Q: The target is an endonuclease from Gammaproteobacteria: MKPVNKTSVELKKADVKSWFVYIILCTDGLLYTGITIDVNRRWQQHAGILKSGAKFFRARKPKTLLLVEIFNDRSSASKREYEIKKLSREKKLLLIESEINQIKQISDKTMTDKK

The starting binder is a nanobody, numbered sequentially: QVQLQESGGGLVMTGGSLRLSCAVSGRTLEGTLMAWFRQAPGKEREFVSGMLWDFRLKYSADSVKDRFTISRDKTKNTVYLQMNSLKPEDTAVYYCAAEEDPVYPLFSNPKDYDYWGQGTQVTVSS

The two are predicted to dock like this:
């Protein structure tokens, strides 16, 4: 499944009960790991467009989404989030490049922040 | 100011190989999504392969993923497309494109790209 222009609506609809583990590259070069049921909404929260972004983003802004892994429930996503947070930066970068990263399956142009 | 210059196109027999290059001048490519598109006569421009410059996160269209490989050389500020096992249906003008500061990488929509090269012709003969 490698649609070139898959939108967040298609991903969200196909995975209505899905949980996402994600890694975000920040403006200061740090990597942030979290989970959510809605990647676009969570991005807007971290970017300060919506309320309730993580405290981590008070000192930096999200820049680029680098990793997505898809799970059927919160428990599995939370366990995976914990595992990823323990990885060194080097191992996180290897994970981002790997076949485990499902980010190739998503695209959302409605909420991009290009500037 | 920013210029993308493709090279390496030409005529090749079915089953052959070519390596396209896209040299970028006028800016550094940190934070940039680089991609190759192609357009055959009478058809719309279609995505071929792309990568984030800073990370080796790559994505290729299903039709070419087993045969084409995108790569880059940071010292030369250049992106490459290695094309193997070429088929007549790969005949097209190949374009290099760049998207500044993508939020979601591996975007395949031509409208999302800020800079485009002039294109290089690839012709695959029987």
């Amino acid at each position: 499944m490698k649609p070139v222009n898959k939108t967040s609506v298609e991903l969200k609809k196909a995975d209505v009960k899905s949980w996402f583990v994600y890694i975000i590259l920040c403006t200061d070069g740090l990597l942030y790991t979290g989970i959510t049921i809605d990647v676009n909404r969570r991005w807007q929260q971290h970017a300060g467009i919506l309320k309730s972004g993580a405290k981590f983003f008070r000192a930096r802004k999200p820049k680029t989404l680098l990793l997505v892994e898809i799970f059927n429930d919160r428990s599995s996503a939370s366990k995976r989030e914990y595992e990823i947070k323990k990885l060194s930066r080097e191992k996180k970068l290897l994970l981002i490049e790997s076949e485990i990263n499902q980010i190739k399956q998503i695209s959302d142009k409605t909420m991009t922040d290009k500037k | 100011q920013v210029q993308l210059q493709e090279s390496g196109g030409g005529l090749v027999m079915t089953g052959g190989s070519l390596r396209l290059s896209c040299a970028v001048s006028g800016r550094t490519l940190e934070g940039t999504l680089m991609a190759w598109f192609r357009q055959a006569p009478g058809k719309e421009r279609e995505f071929v392969s792309g990568m984030l410059w800073d990370f080796r996160l790559k994505y290729s269209a299903d039709s070419v993923k087993d045969r084409f490989t995108i790569s880059r050389d940071k010292t030369k500020n250049t992106v490459y497309l290695q094309m193997n096992s070429l088929k007549p249906e790969d005949t097209a003008v190949y374009y290099c494109a760049a998207e500044e500061d993508p939020v979601y990488p591996l975007f395949s929509n031509p409208k999302d790209y800020d800079y485009w090269g002039q294109g290089t012709q690839v012709t695959v003969s029987s």

A: Every structure and outcome here reflects a computed view of the interface, not a laboratory measurement.

Q: Would P105G+D112Y+D114H, all in CDR3, make the nanobody bind any differently?

A: Yes, it is predicted to bind more weakly. Binder P105 originally rests against target L65 and I103, while D112 only grazes target K114 and D114 has no steady partner. The mutant cannot be placed reliably. Glycine may loosen the loop and remove packing, but the three effects cannot be separated.

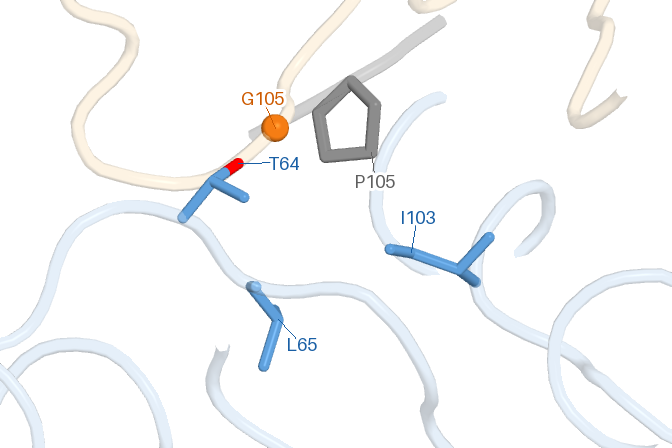
P105G beside target T64, L65 and I103, with the old side chain gray, the new one orange and target residues blue. Dashes in these pictures mark polar contacts in a single prediction; the text follows the consensus of the predictions, so the two can differ.

Q: Is E100W an improvement over the starting design?

A: No, it is predicted to be on par. The pose shifts, but neither glutamate nor tryptophan at this CDR3 position keeps a steady hold on the target.

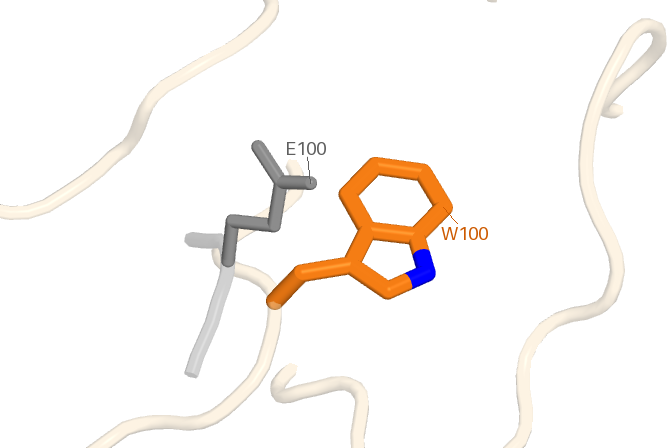
E100W, with no target residue near enough to draw.

Q: Good or bad for binding: F55D+Y104D+L106P?

A: Very bad, by prediction. In CDR2, F55 originally lies against target L25, L66 and L93. In CDR3, Y104 touches target L65 and hydrogen-bonds to target N40, while L106 has no steady contact. No trustworthy pose emerges for the mutant. Aspartates probably suit those leucines poorly, though the proline could also distort the loop.

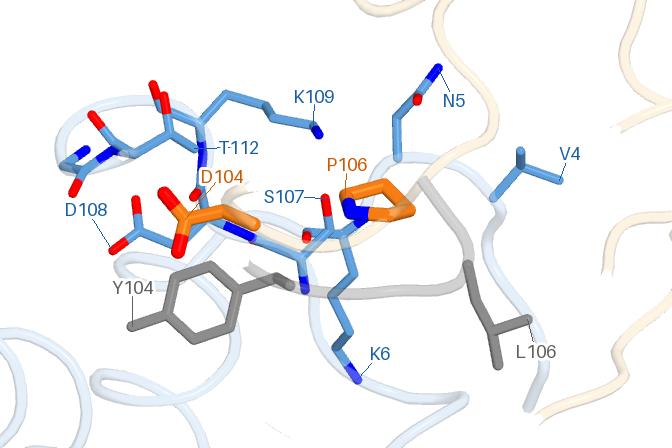
Y104D+L106P laid onto the earlier pose, near target V4 to K6 and S107 to K109.

Q: Can I order R56Y+S108G+N109F without worrying about losing binding?

A: No, predicted binding drops. The design replaces CDR2's R56, which leans on target E97, and two CDR3 residues without steady contacts. Its placement is too uncertain to show which change hurts.

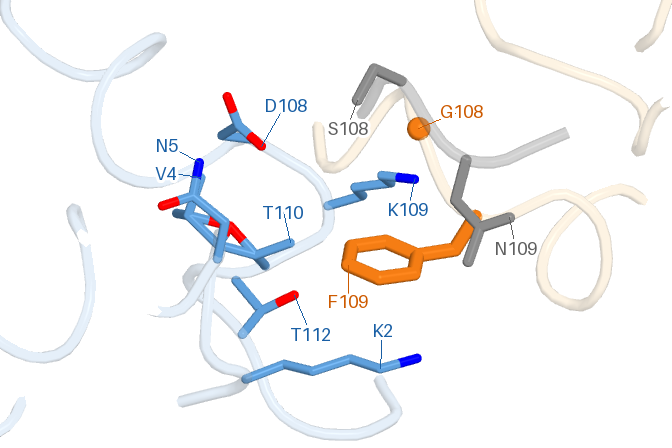
S108G+N109F near target K2, V4, N5, D108 and K109.

Q: Does Y104H+P105W+F107T bring about stronger binding?

A: No, modelled binding weakens, and no dependable pose is found. Binder Y104 and P105 both originally meet target L65, whereas F107 has no steady partner. Disturbing that pair is a plausible cause, but no mutation is isolated.

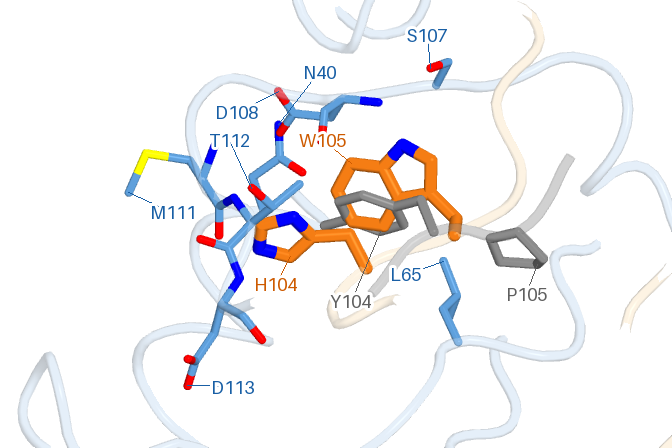
Y104H+P105W laid onto the earlier pose, near target N40, L65, D108 and M111.

Q: In what direction, if any, would V103I move binding?

A: It is predicted to stay put. Either CDR3 side chain nestles against target W43, and the backbone hydrogen bond with target L65 survives. The extra carbon seems tolerated without adding anything.

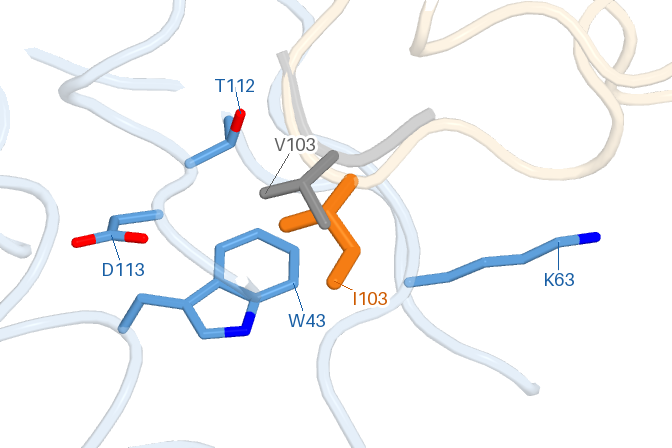
V103I beside target W43, K63, T112 and D113.

Q: Would R56K leave the nanobody binding any differently?

A: No, essentially no differently in the prediction. Lysine lies against target E97 as arginine does, and both are long and positively charged. The starting sequence remains the best design so far.

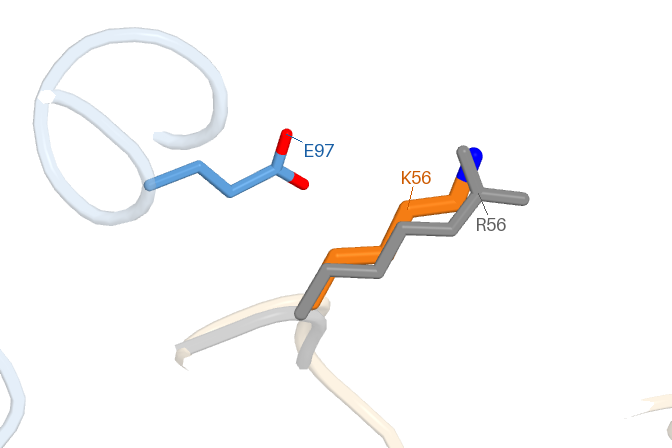
R56K beside target E97.

Q: Is R56K+F107Y+N109S an improvement?

A: Yes, a predicted improvement, and it becomes the best design so far. Binder K56 adds a backbone hydrogen bond to target E97. In CDR3, Y107 now presses against target D108 and S109 brushes it, where neither predecessor has a steady contact. The pose shifts, and binder Y104 trades its hydrogen bond to target N40 for one to the backbone of target I103, also packing there. Since R56K alone is neutral, the CDR3 changes probably contribute, alone or together with it.

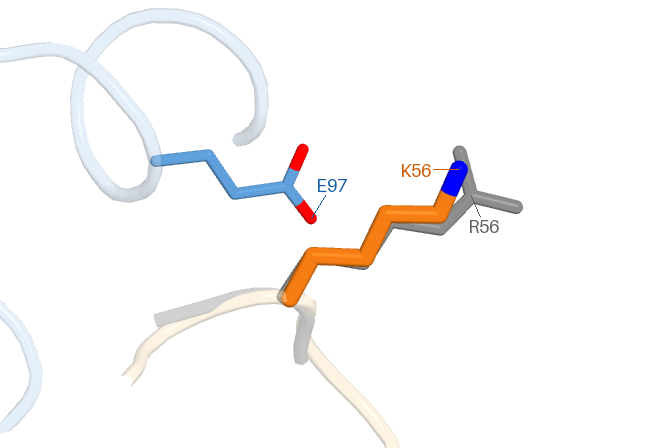
R56K, from the triple mutant, beside target E97.

Q: Good or bad for binding: adding E99L?

A: Good, by prediction, so it is carried forward. The CDR3 glutamate only skims target K115, whereas leucine settles against target K114, perhaps using the hydrocarbon stretch of that lysine. The gain comes even though binder D101 loses a salt bridge with target K63 and binder P105 leaves target L65.

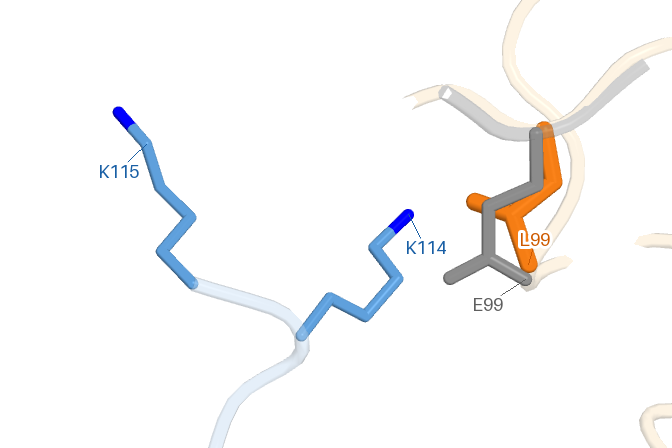
E99L beside target K114 and K115.

Q: Can I add V103P without worrying about losing binding?

A: No, binding is expected to drop sharply. Valine contacts target W43 and K115 and pairs backbone to backbone with target L65; proline merely grazes target K63. Proline lacks the amide hydrogen that such pairing can require, which may explain the damage. The pose shifts and binder P102 loses its backbone hydrogen bond to target T64. New contacts elsewhere do not compensate.

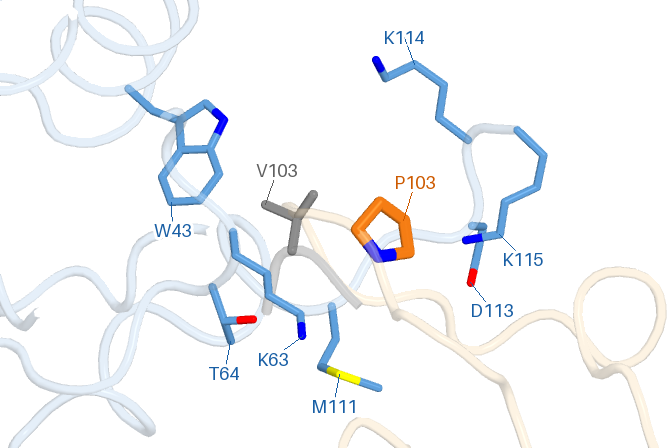
V103P near target W43, K63, T64 and K115.

Q: Does Y107R bring about stronger binding than the best design so far?

A: Yes, stronger binding is predicted, and the mutation is kept. By now the binder's tyrosine hardly reaches target K114, whereas arginine forms a salt bridge with target D113, so a positive charge appears to suit this spot. Binder D101 also regains its salt bridge with target K63, and binder P105 meets target T64, although K56 loses its backbone bond to target E97.

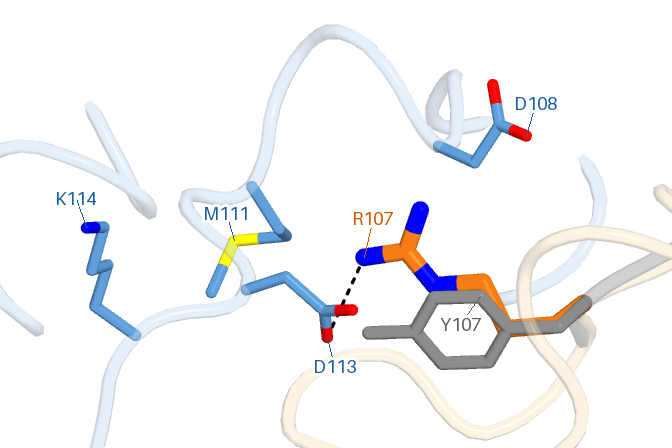
Y107R beside target D108, M111, D113 and K114.

Q: In what direction, if any, would L57E move binding?

A: Steeply downward, in the prediction. This CDR2 leucine sits against target I103, while glutamate gives that up and only brushes target E97. Binder F55 also loses target L25. A negative charge probably fits badly between a hydrophobic patch and an acidic residue.

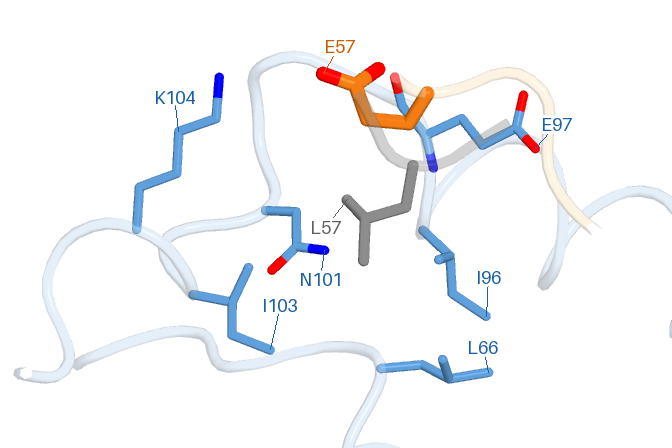
L57E near target L66, I96, E97 and I103.

Q: Would the reversal K56R change how the nanobody binds?

A: No, computed binding is essentially the same. Arginine turns the contact with target E97 into a salt bridge, but with no evident benefit, so the binder keeps K56.

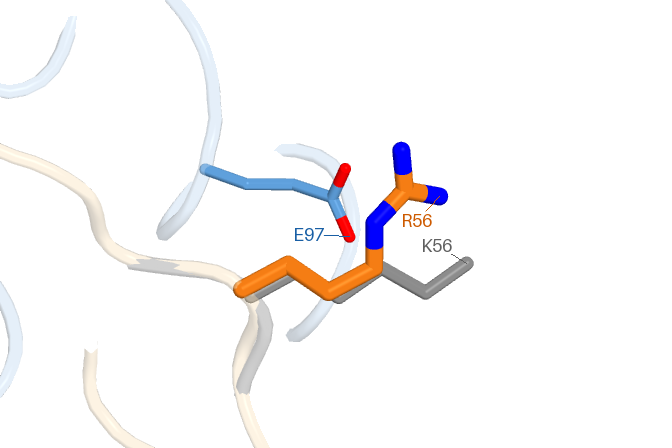
K56R beside target E97.

Q: Is P105L an improvement over the best design so far?

A: No, it is predicted to be a large step backward. The binder's proline touches target T64, L65 and I103, and leucine retains only the last. Being hydrophobic is apparently not enough: the compact ring may both fit this surface and hold CDR3 in shape.

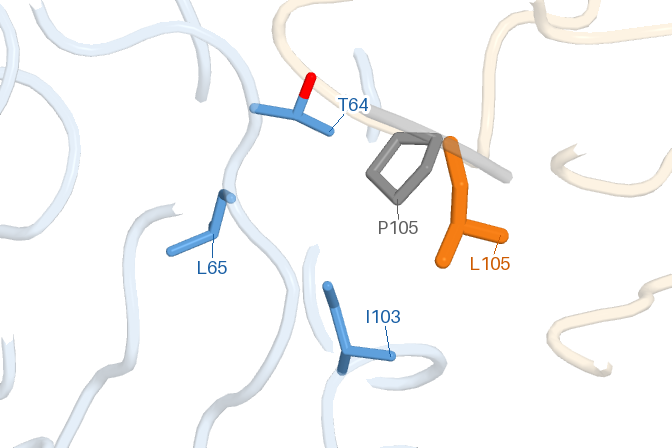
P105L beside target T64, L65 and I103.

Q: Good or bad for binding: P102Q?

A: Bad, as modelled. This CDR3 position keeps its backbone hydrogen bond to target T64, but its neighbor D101 stops packing against target K63. The contacts explain little more; glutamine may leave the loop less rigid.

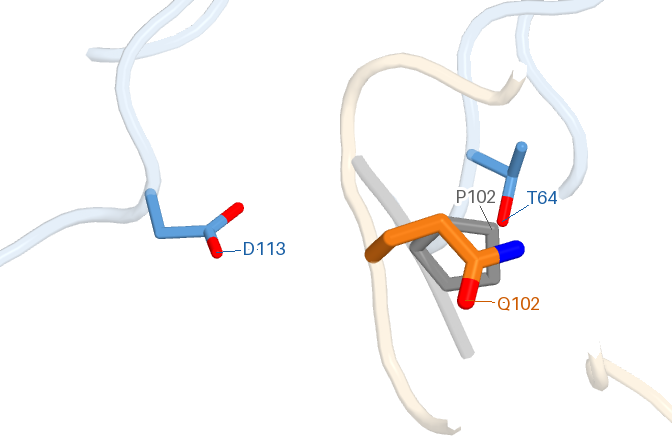
P102Q beside target T64 and D113.

Q: Can I order V103I on the best design so far without losing binding?

A: Yes, binding is expected to hold steady. The binder's isoleucine keeps target W43 and the backbone bond with target L65, though it lacks valine's contacts with target M111 and D113. That suggests the first two matter more. With nothing gained, valine stays.

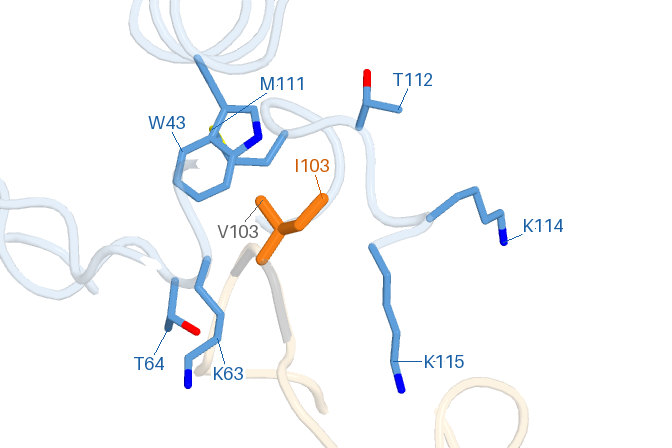
V103I near target W43, K63, T64 and M111.

Q: Does L106F bring about stronger binding?

A: No, predicted binding weakens. Both residues at this CDR3 position lie against target I103 and K104. Some contacts appear elsewhere, but binder P105 loses target L65, so the bulkier ring may nudge the loop out of its best fit.

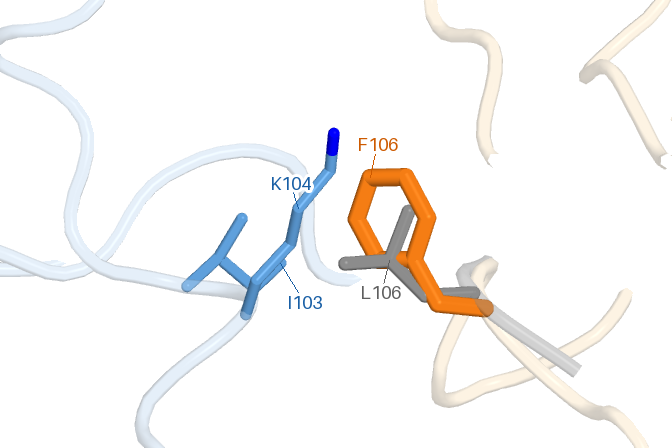
L106F beside target I103 and K104.

Q: In what direction, if any, would L57K move binding?

A: Downward, according to the prediction. Lysine leaves target I103 to pack and make a backbone hydrogen bond with target E97, adding a salt bridge with target E99. Meanwhile binder F55 loses target L93, and binder D101 loses target K63. The acidic neighbors may explain why lysine costs less than glutamate, but neither seems to replace leucine's hydrophobic contact.

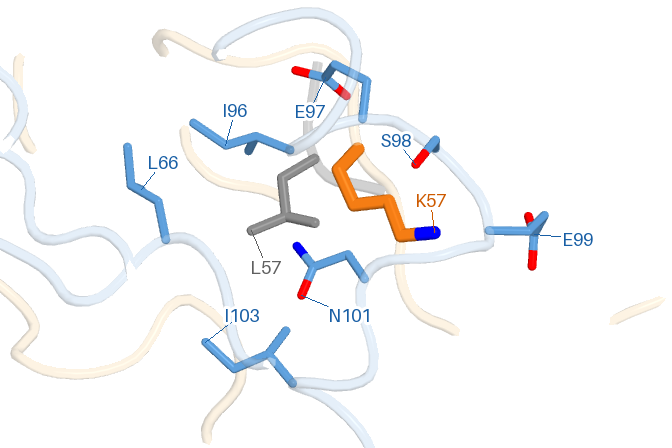
L57K near target L66, E97, E99 and I103.

Q: Which design comes out best overall?

A: The one carrying R56K+E99L+F107R+N109S, which is predicted to bind far better than the start, with a confidently modelled interface: QVQLQESGGGLVMTGGSLRLSCAVSGRTLEGTLMAWFRQAPGKEREFVSGMLWDFKLKYSADSVKDRFTISRDKTKNTVYLQMNSLKPEDTAVYYCAALEDPVYPLRSSPKDYDYWGQGTQVTVSS

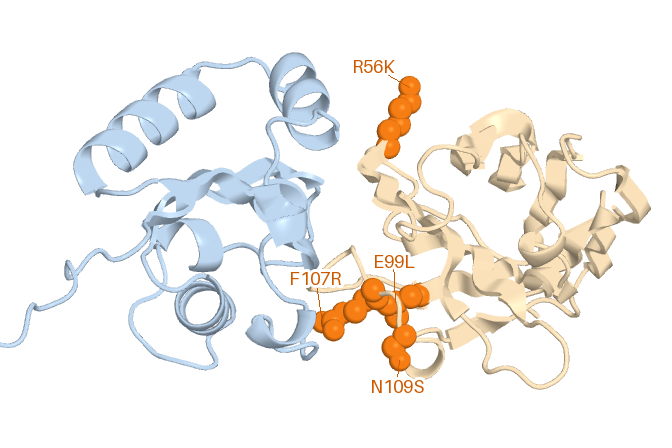
The final complex, with the target pale blue, the binder pale orange and side chains that differ from the start as orange spheres.

Q: What does this target want from a binder?

A: The predictions favor a hydrophobic center. In CDR2, that means aromatic F55 against target L25, L66 and L93, and aliphatic L57 against target I103. In CDR3, they favor proline at 102 and valine or isoleucine at 103, whose backbones bond to target T64 and L65, with the branched side chain on target W43. Binder Y104, P105 and L106 then gather around target I103, the tyrosine also hydrogen-bonding to the target's backbone.

Around that center, they favor leucine over glutamate at binder position 99 and arginine at 107 facing target D113. Binder D101 pairs with target K63, and either lysine or arginine serves at 56 beside target E97.

They argue against either charge at binder position 57, proline at 103, replacing the prolines at 102 and 105, and a bulkier ring at 106. Aspartates at 55 and 104 also look unfavorable, though only as part of a combined change. New polar contacts do not appear to repay the loss of central hydrophobic packing.